# Editing a minibinder against an ADP ribosyltransferase domain

Our target comes from an ADP ribosyltransferase domain-containing protein of Methanospirillum hungatei: MYLHIANIDSSFNKPDSITTERNNHFFGLGIEKAKDIIKDGAYHEPAYRSSSLDLSTAYGFAAKERDESGFCNVFMFQTPPGTKALSLGDGEYEYLMPRGEEYVVGDIFNADRFEYKHTDYGVERVTPLEKVRMILLKRVIR

Our starting design is a 75-residue minibinder: MSEKEKKIQELVNEFKKSGDRSLESFKKVISSLLKAGYVGSLIYIVELIKEFGKKFIDEIKEFLKENGVSIILKN

A model of the two together, with the target as the first chain:
Amino acid sequence: MYLHIANIDSSFNKPDSITTERNNHFFGLGIEKAKDIIKDGAYHEPAYRSSSLDLSTAYGFAAKERDESGFCNVFMFQTPPGTKALSLGDGEYEYLMPRGEEYVVGDIFNADRFEYKHTDYGVERVTPLEKVRMILLKRVIR
Amino acid sequence: MSEKEKKIQELVNEFKKSGDRSLESFKKVISSLLKAGYVGSLIYIVELIKEFGKKFIDEIKEFLKENGVSIILKN
């Protein structure tokens, strides 16, 4: 992404940055940041939060850092139709949220194994996710 | 609504329509949602527990643990 901040901010005003479907967004964070967010019960993102609609992509990033129990951390939030979210275009799974978004921590799932079923390039796949902590976030809407 | 979410919604609706709120009925719908393998399933499991499963919360948590999942619910 090589856009200036002003250009990125203005991109959220364009019609094609308004979503038309309910989406689940996923992103991974390192263990220290995830611990802080869970402890605080809240997460403020001063920049543009990048996320993927594909859980396996977010898991791939999250799985690079595992805690003492072997768990990695994947965060999830939902957006309704009509949400400002900038698609990054390539692969169609990555989105940026407007900068300064606030989130509240909701329910947490610790899954030793979760067989994630998805469609990848028209082919149905099952991706096993191992020792993943799923932290559900609720966006603070203003 | 995606085809995946529609299938999950059907499982949830069948549970609601049945009127059966026994622990075994809960285990059955939770197992089906886990087997479906969609992320939306986890959200629906929590919603079902919060709305209908409070009387069996400890038993449901134990069942989830037997299936490799533990939960921390937020009020």

The site is mostly a surface of strands. The binder's third helix lies over target residues including F26, M76 and F109, its strand pairs with the target's backbone at I108 and N110, and its first helix reaches R22 and H118.

All the structures and outcomes we will see are computed, and none has been checked by experiment. Each design is made from, and compared with, the best one so far, which we call the template.

## E to D at position 5

We begin in the binder's first helix, where E5 forms a salt bridge with the target's R22. Against the target, shortening it to D makes for a binder of about the same predicted strength. D5 only grazes R22, so the bridge seems dispensable here. We keep the template.

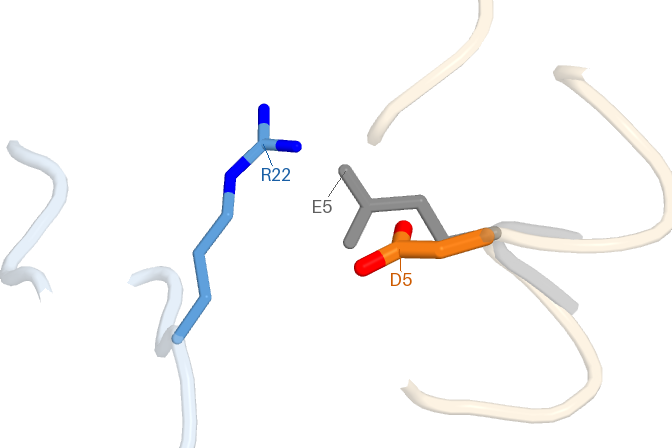
E to D at position 5 beside R22, with the old side chain gray, the new one orange and target residues blue. In every panel, a dashed line is a polar contact in that particular model; a bond that most other predictions lack is treated as absent in the text.

## Y to I at position 38, I to V at position 71

The binder's loop residue Y38 rests against the target's K117, and its strand residue I71 against F109. This variant yields roughly equal predicted affinity, and the template stays. I38 just brushes F114 and K117, while V71 still meets F109. Valine suits strands and remains hydrophobic, which probably lets it stand in.

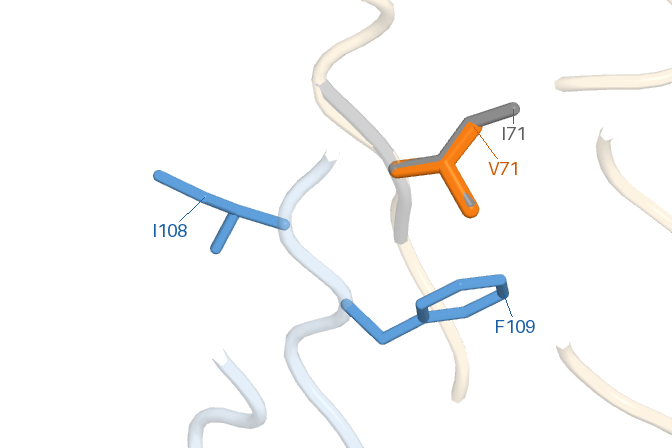
I to V at position 71, with the target's I108 and F109.

## K to R at position 4, K to M at position 50

K4 leans on the target's H118, and K50, in the third helix, forms a salt bridge with D107. Swap in R and M, and the binder ends up weaker in the prediction, so we keep neither. R4 hardly reaches K117, and M50 finds no lasting partner. Losing the charge pair with D107 is a plausible cause, though the edits are not separated.

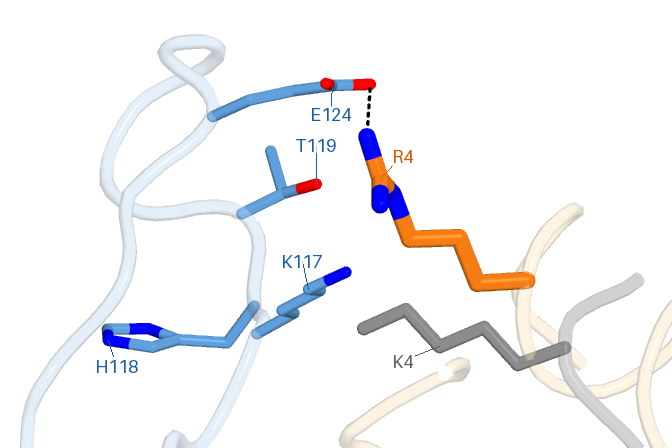
K to R at position 4, with the target's K117, H118, T119 and E124.

## E to A at position 5, I to K at position 71

Here we change both the binder's partner for R22 and a strand residue lying on F109. Should these edits be made, recognition of the target is expected to deteriorate. The binder cannot be placed reliably, so we have no new contacts to read. A charge against the hydrophobic F109 is the likelier problem, since weakening the R22 bridge was tolerated. The template stands.

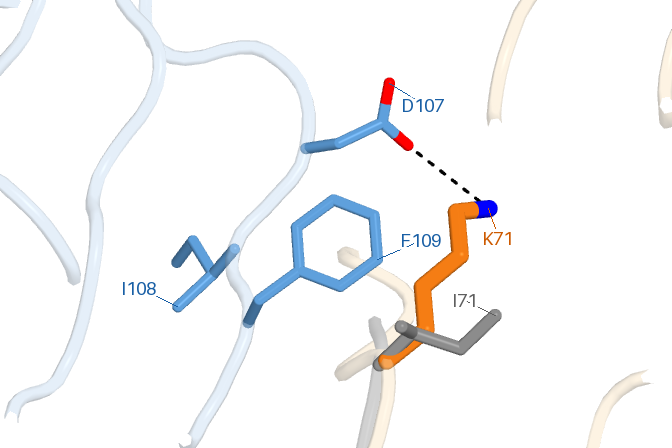
I to K at position 71, with the target's D107, I108 and F109.

## S to D at position 70

The binder's S70 hydrogen-bonds to the target's N110 through both backbone and side chain. Aspartate here makes for an essentially unchanged binder in the model. The side-chain bond goes but the backbone bond survives, suggesting that strand pairing is what matters. We stay with serine.

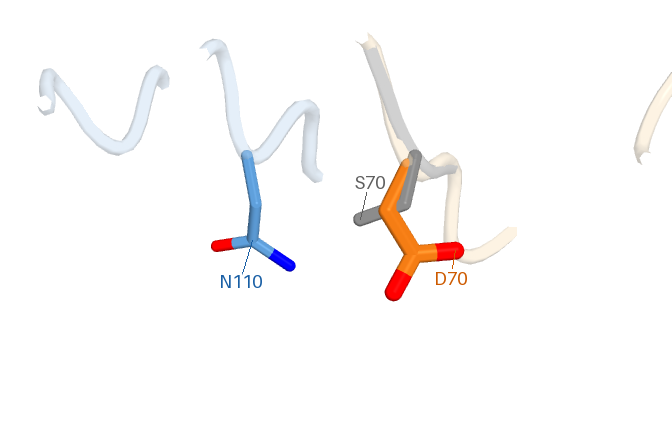
S to D at position 70, with the target's N110.

## K to P at position 4, E to L at position 5

These first-helix residues touch the target's H118 and R22, respectively. The variant comes out about level in predicted affinity and is not carried forward. Neither P4 nor L5 holds on to the target, so the original contacts apparently contribute little.

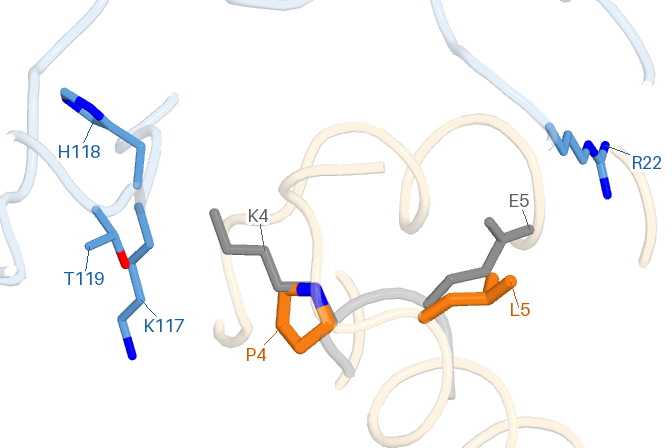
K to P at position 4 and E to L at position 5, with the target's R22, K117, H118 and T119.

## Y to P at position 38, S to D at position 70

Y38 lies against the target's K117, and S70 bonds to N110. Swap in P and D, and we get a weaker predicted binder, which we set aside. No dependable binding arrangement emerges. Since D70 alone was tolerated, suspicion falls on proline, which may distort the loop right beside the backbone bond from the binder's G37 to K117.

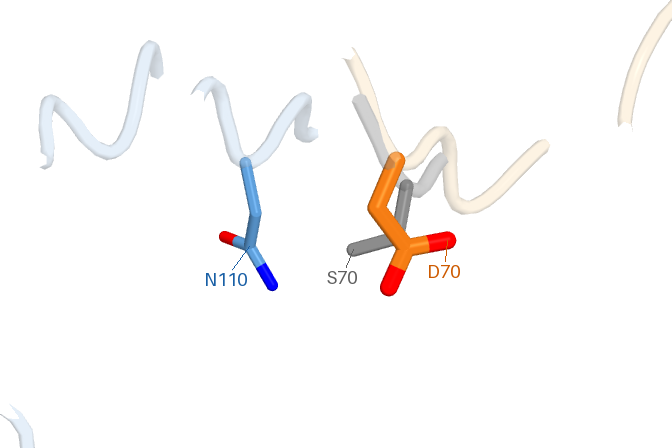
S to D at position 70, with the target's N110.

## K to F at position 4, I to W at position 43

K4 touches the target's H118, while I43, in the third helix, sits on M76 and Q78. With both made aromatic, recognition is predicted to improve, and this becomes the template.

F4 lies along K117, H118 and T119. W43 keeps the old partners and spreads to N24, F77 and L136. Nearby, the binder's L42 picks up M76 and its I45 picks up F109. The broad rings probably bury surface that was left uncovered, but we cannot divide the credit between them.

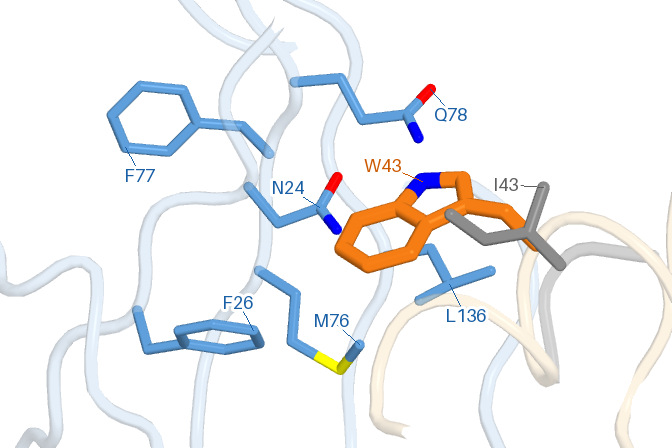
I to W at position 43, with the target's N24, F26, M76, F77, Q78 and L136.

## L to F at position 42, V to S at position 46

Staying in the third helix, L42 contacts the target's M76, F109 and M134, and V46 contacts D107 and F109. Against the target, these edits make for a better predicted binder, and both enter the template.

F42 nestles among F109, F114 and M134, while S46 hydrogen-bonds to D107 and still touches F109. The chemistry suggests a match on both sides, a ring for the aromatic patch and a hydroxyl for the acid. Either or both could be responsible.

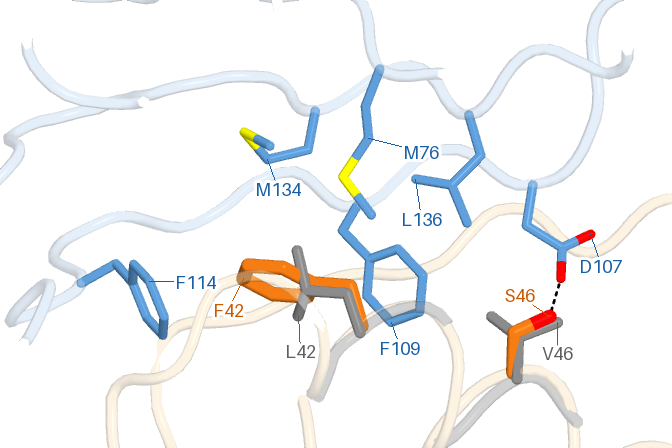
L to F at position 42 and V to S at position 46, with the target's M76, D107, F109, F114, M134 and L136.

## N to D at position 75

The binder's terminal residue, N75, has no regular partner on the target. The aspartate variant leaves predicted affinity about where it was. D75 is just as unattached, so its charge presumably has little to act on. The template is unchanged.

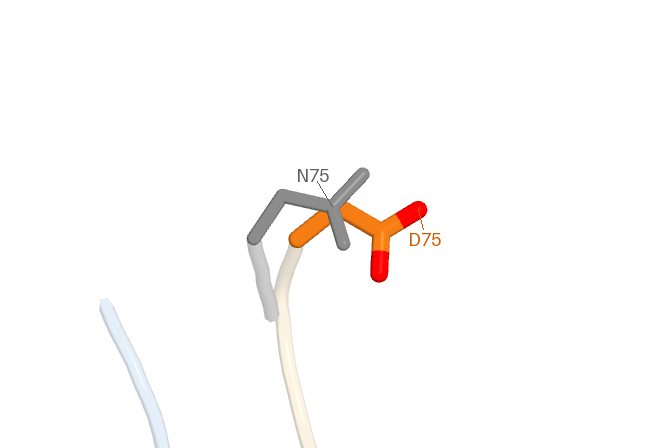
N to D at position 75, with no target residue near enough to draw.

## E to L at position 5, A to L at position 36

E5 pairs with the target's R22, and A36, in the second helix, skims K117. Swap in both leucines, and the modelled binder ends up weaker, so we drop them. L5 gives up the bridge, and L36 still only skims K117. L5 was tolerated in an earlier pairing, so bulk at 36 may be the trouble, though the contacts do not show why.

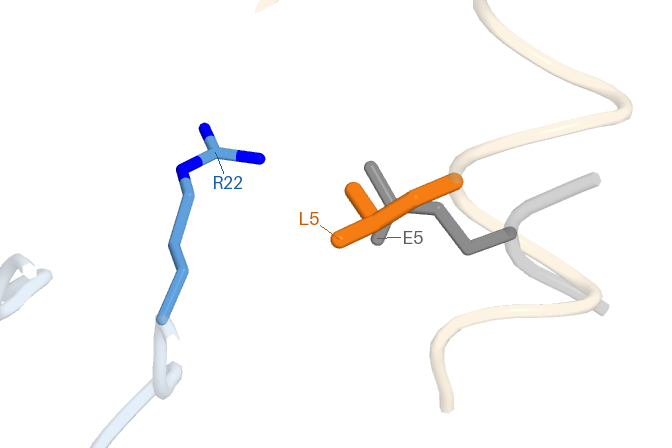
E to L at position 5, with the target's R22.

## F to N at position 4, G to K at position 37

In this template, F4 touches the target's K117, H118 and E124, and the loop residue G37 makes a backbone hydrogen bond with K117. Should both edits be made, predicted recognition continues much as before, and the template stays. N4 retains only a faint contact with K117. K37 keeps the backbone bond and adds a salt bridge to E115. A loss and a gain may be cancelling.

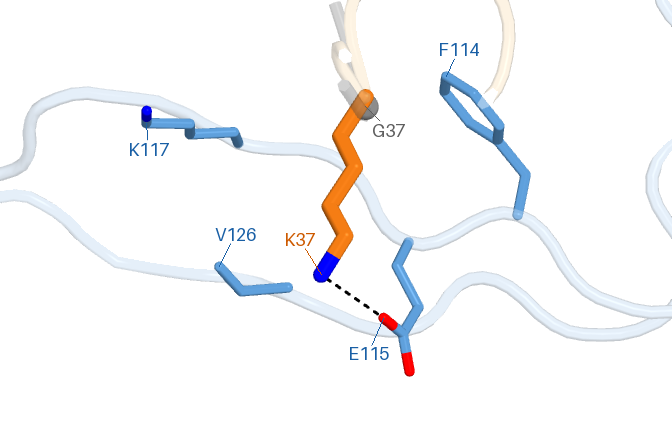
G to K at position 37, with the target's F114, E115, K117 and V126.

## F to Y at position 42

The binder's F42 sits among the target's F109, F114 and M134. Tyrosine makes for a binder of similar computed strength. It keeps the same neighbors, so the ring seems to do the work, with no evident benefit from the hydroxyl. We retain phenylalanine.

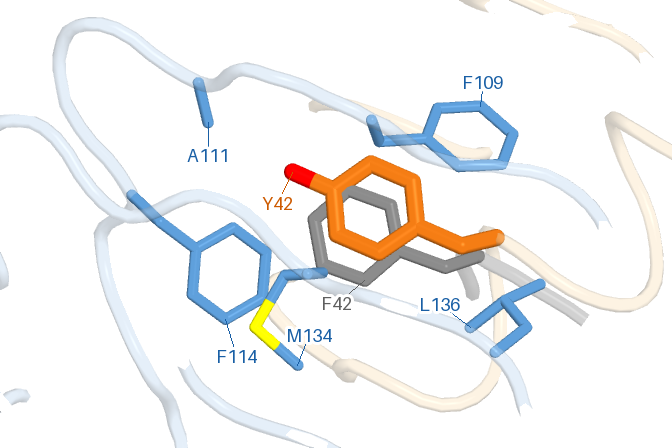
F to Y at position 42, with the target's F109, A111, F114, M134 and L136.

## E to Y at position 5, G to D at position 37

We return to the salt bridge with the target's R22 and the backbone bond with K117. This variant brings a loss of predicted affinity and is discarded. Y5 hydrogen-bonds to R22, and D37 forms a salt bridge with K117, but the backbone bond disappears. The new bridge may be a poor trade for it, especially with the acidic E115 close by, though Y5 could share the blame.

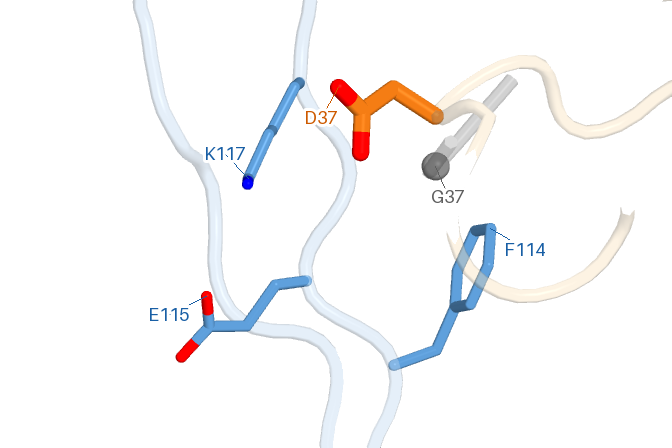
G to D at position 37, with the target's F114, E115 and K117.

## G to R at position 37

Now we edit only G37, whose backbone bonds to the target's K117. Swap in arginine, and the binder ends up stronger in the prediction, giving us a new template.

R37 preserves that bond, lies against E115 and forms a salt bridge with it, although the binder's K35 loses its own bond to K117. A long, positive side chain evidently suits this spot. Lysine reached E115 too, and its benefit may have been masked by the removal of F4.

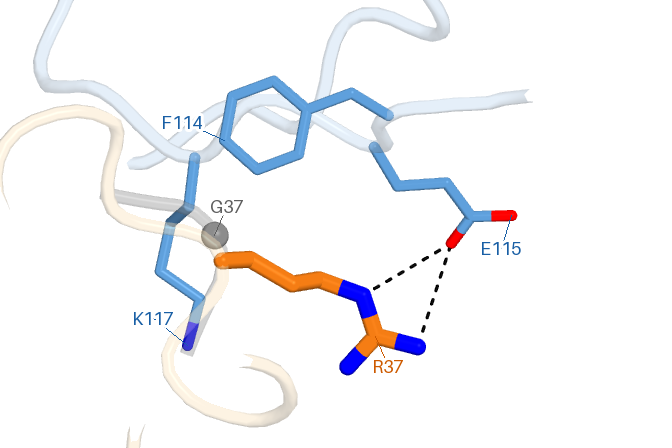
G to R at position 37, with the target's F114, E115 and K117.

## Y to V at position 38, I to E at position 72

Y38 now hydrogen-bonds to the target's N24, and I72 pairs backbones with I108. With these edits, recognition is expected to hold roughly steady, so neither is adopted. V38 loses N24 and only grazes F114. E72 keeps the pairing, touches I108 and adds a hydrogen bond to N110. Again, the strand seems tolerant where it binds through its backbone.

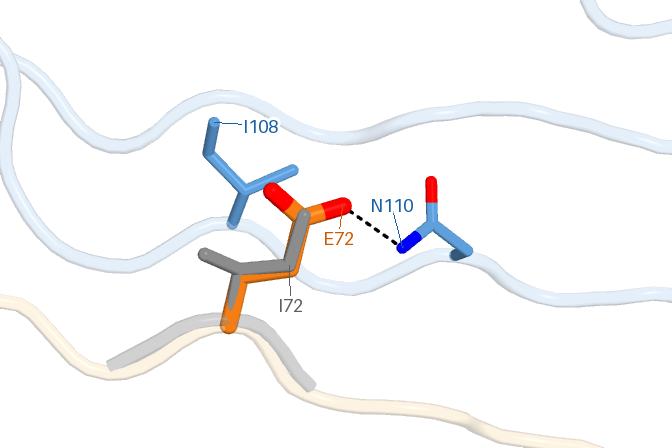
I to E at position 72, with the target's I108 and N110.

## R to S at position 37

The binder's R37 holds the target's E115 by a salt bridge and K117 by a backbone bond. Serine here makes for a far worse predicted binder, and arginine stays. S37 keeps the K117 bond and even hydrogen-bonds to the backbone of E115, but the salt bridge is gone, and the binder's W43 loses touch with N24. This single edit suggests that a short polar group cannot replace arginine's reach and charge.

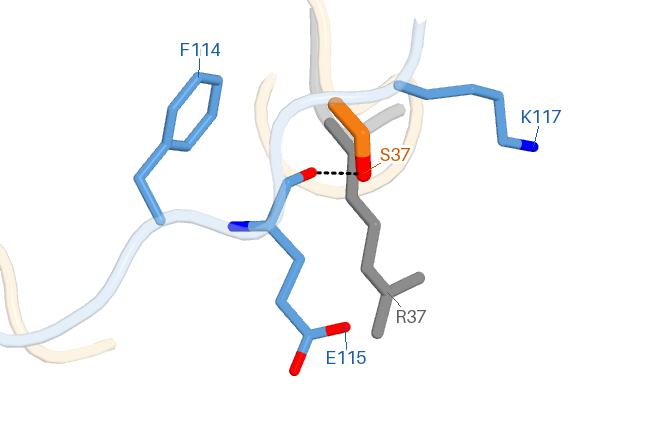
R to S at position 37, with the target's F114, E115 and K117.

## Q to E at position 9, A to V at position 36

Q9, in the first helix, makes no consistent contact with the target, and A36 skims K117. This variant shows a large drop in predicted affinity and is rejected.

E9 just reaches R22, and V36 remains at the fringe of K117. Elsewhere, the binder's V39 loses M76, its W43 loses N24, and its K50 comes near the target's like-charged K138. Perhaps a larger residue at 36 shifts the helices, which would fit the leucine result, but neither edit is tested alone.

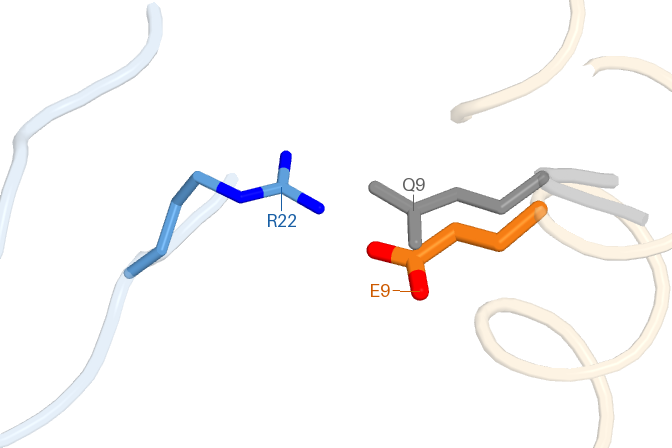
Q to E at position 9, with the target's R22.

## The best design

The best design overall carries K to F at position 4, G to R at 37, L to F at 42, I to W at 43 and V to S at 46. Its modelled interface is confident, and it is predicted to bind far better than the starting design.

Here is its sequence: MSEFEKKIQELVNEFKKSGDRSLESFKKVISSLLKARYVGSFWYISELIKEFGKKFIDEIKEFLKENGVSIILKN

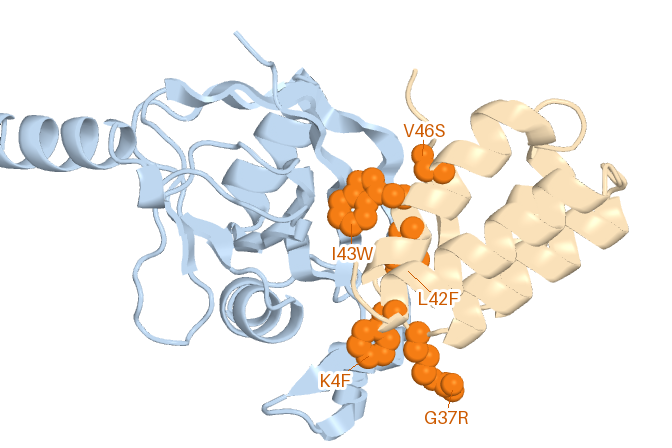
The final complex, with the target pale blue, the binder pale orange and side chains that differ from the start as orange spheres.

## What this target wants

The predictions favor a hydrophobic third helix: V39 against the target's F26, L55 and Y116, an aromatic ring at 42 among F109, F114 and M134, and tryptophan at 43 over M76 and L136. Beside these, they favor serine at 46 and lysine at 50 facing the target's D107, and phenylalanine at 4 along K117 and H118. Apart from V39, which was never varied, support for these choices comes from paired edits.

The clearest single preference is arginine at binder position 37, reaching the target's E115 while its backbone holds K117. The binder's strand should stay paired with I108 and N110, with a hydrophobic side chain at 71 against F109. Positions 70, 72 and 75 look more forgiving, and the bridge from position 5 appears optional.

The predictions argue against serine at 37. More tentatively, since these came with other edits, they also argue against aspartate at 37, proline at 38, lysine at 71, losing the charge at 50, and enlarging the alanine at 36.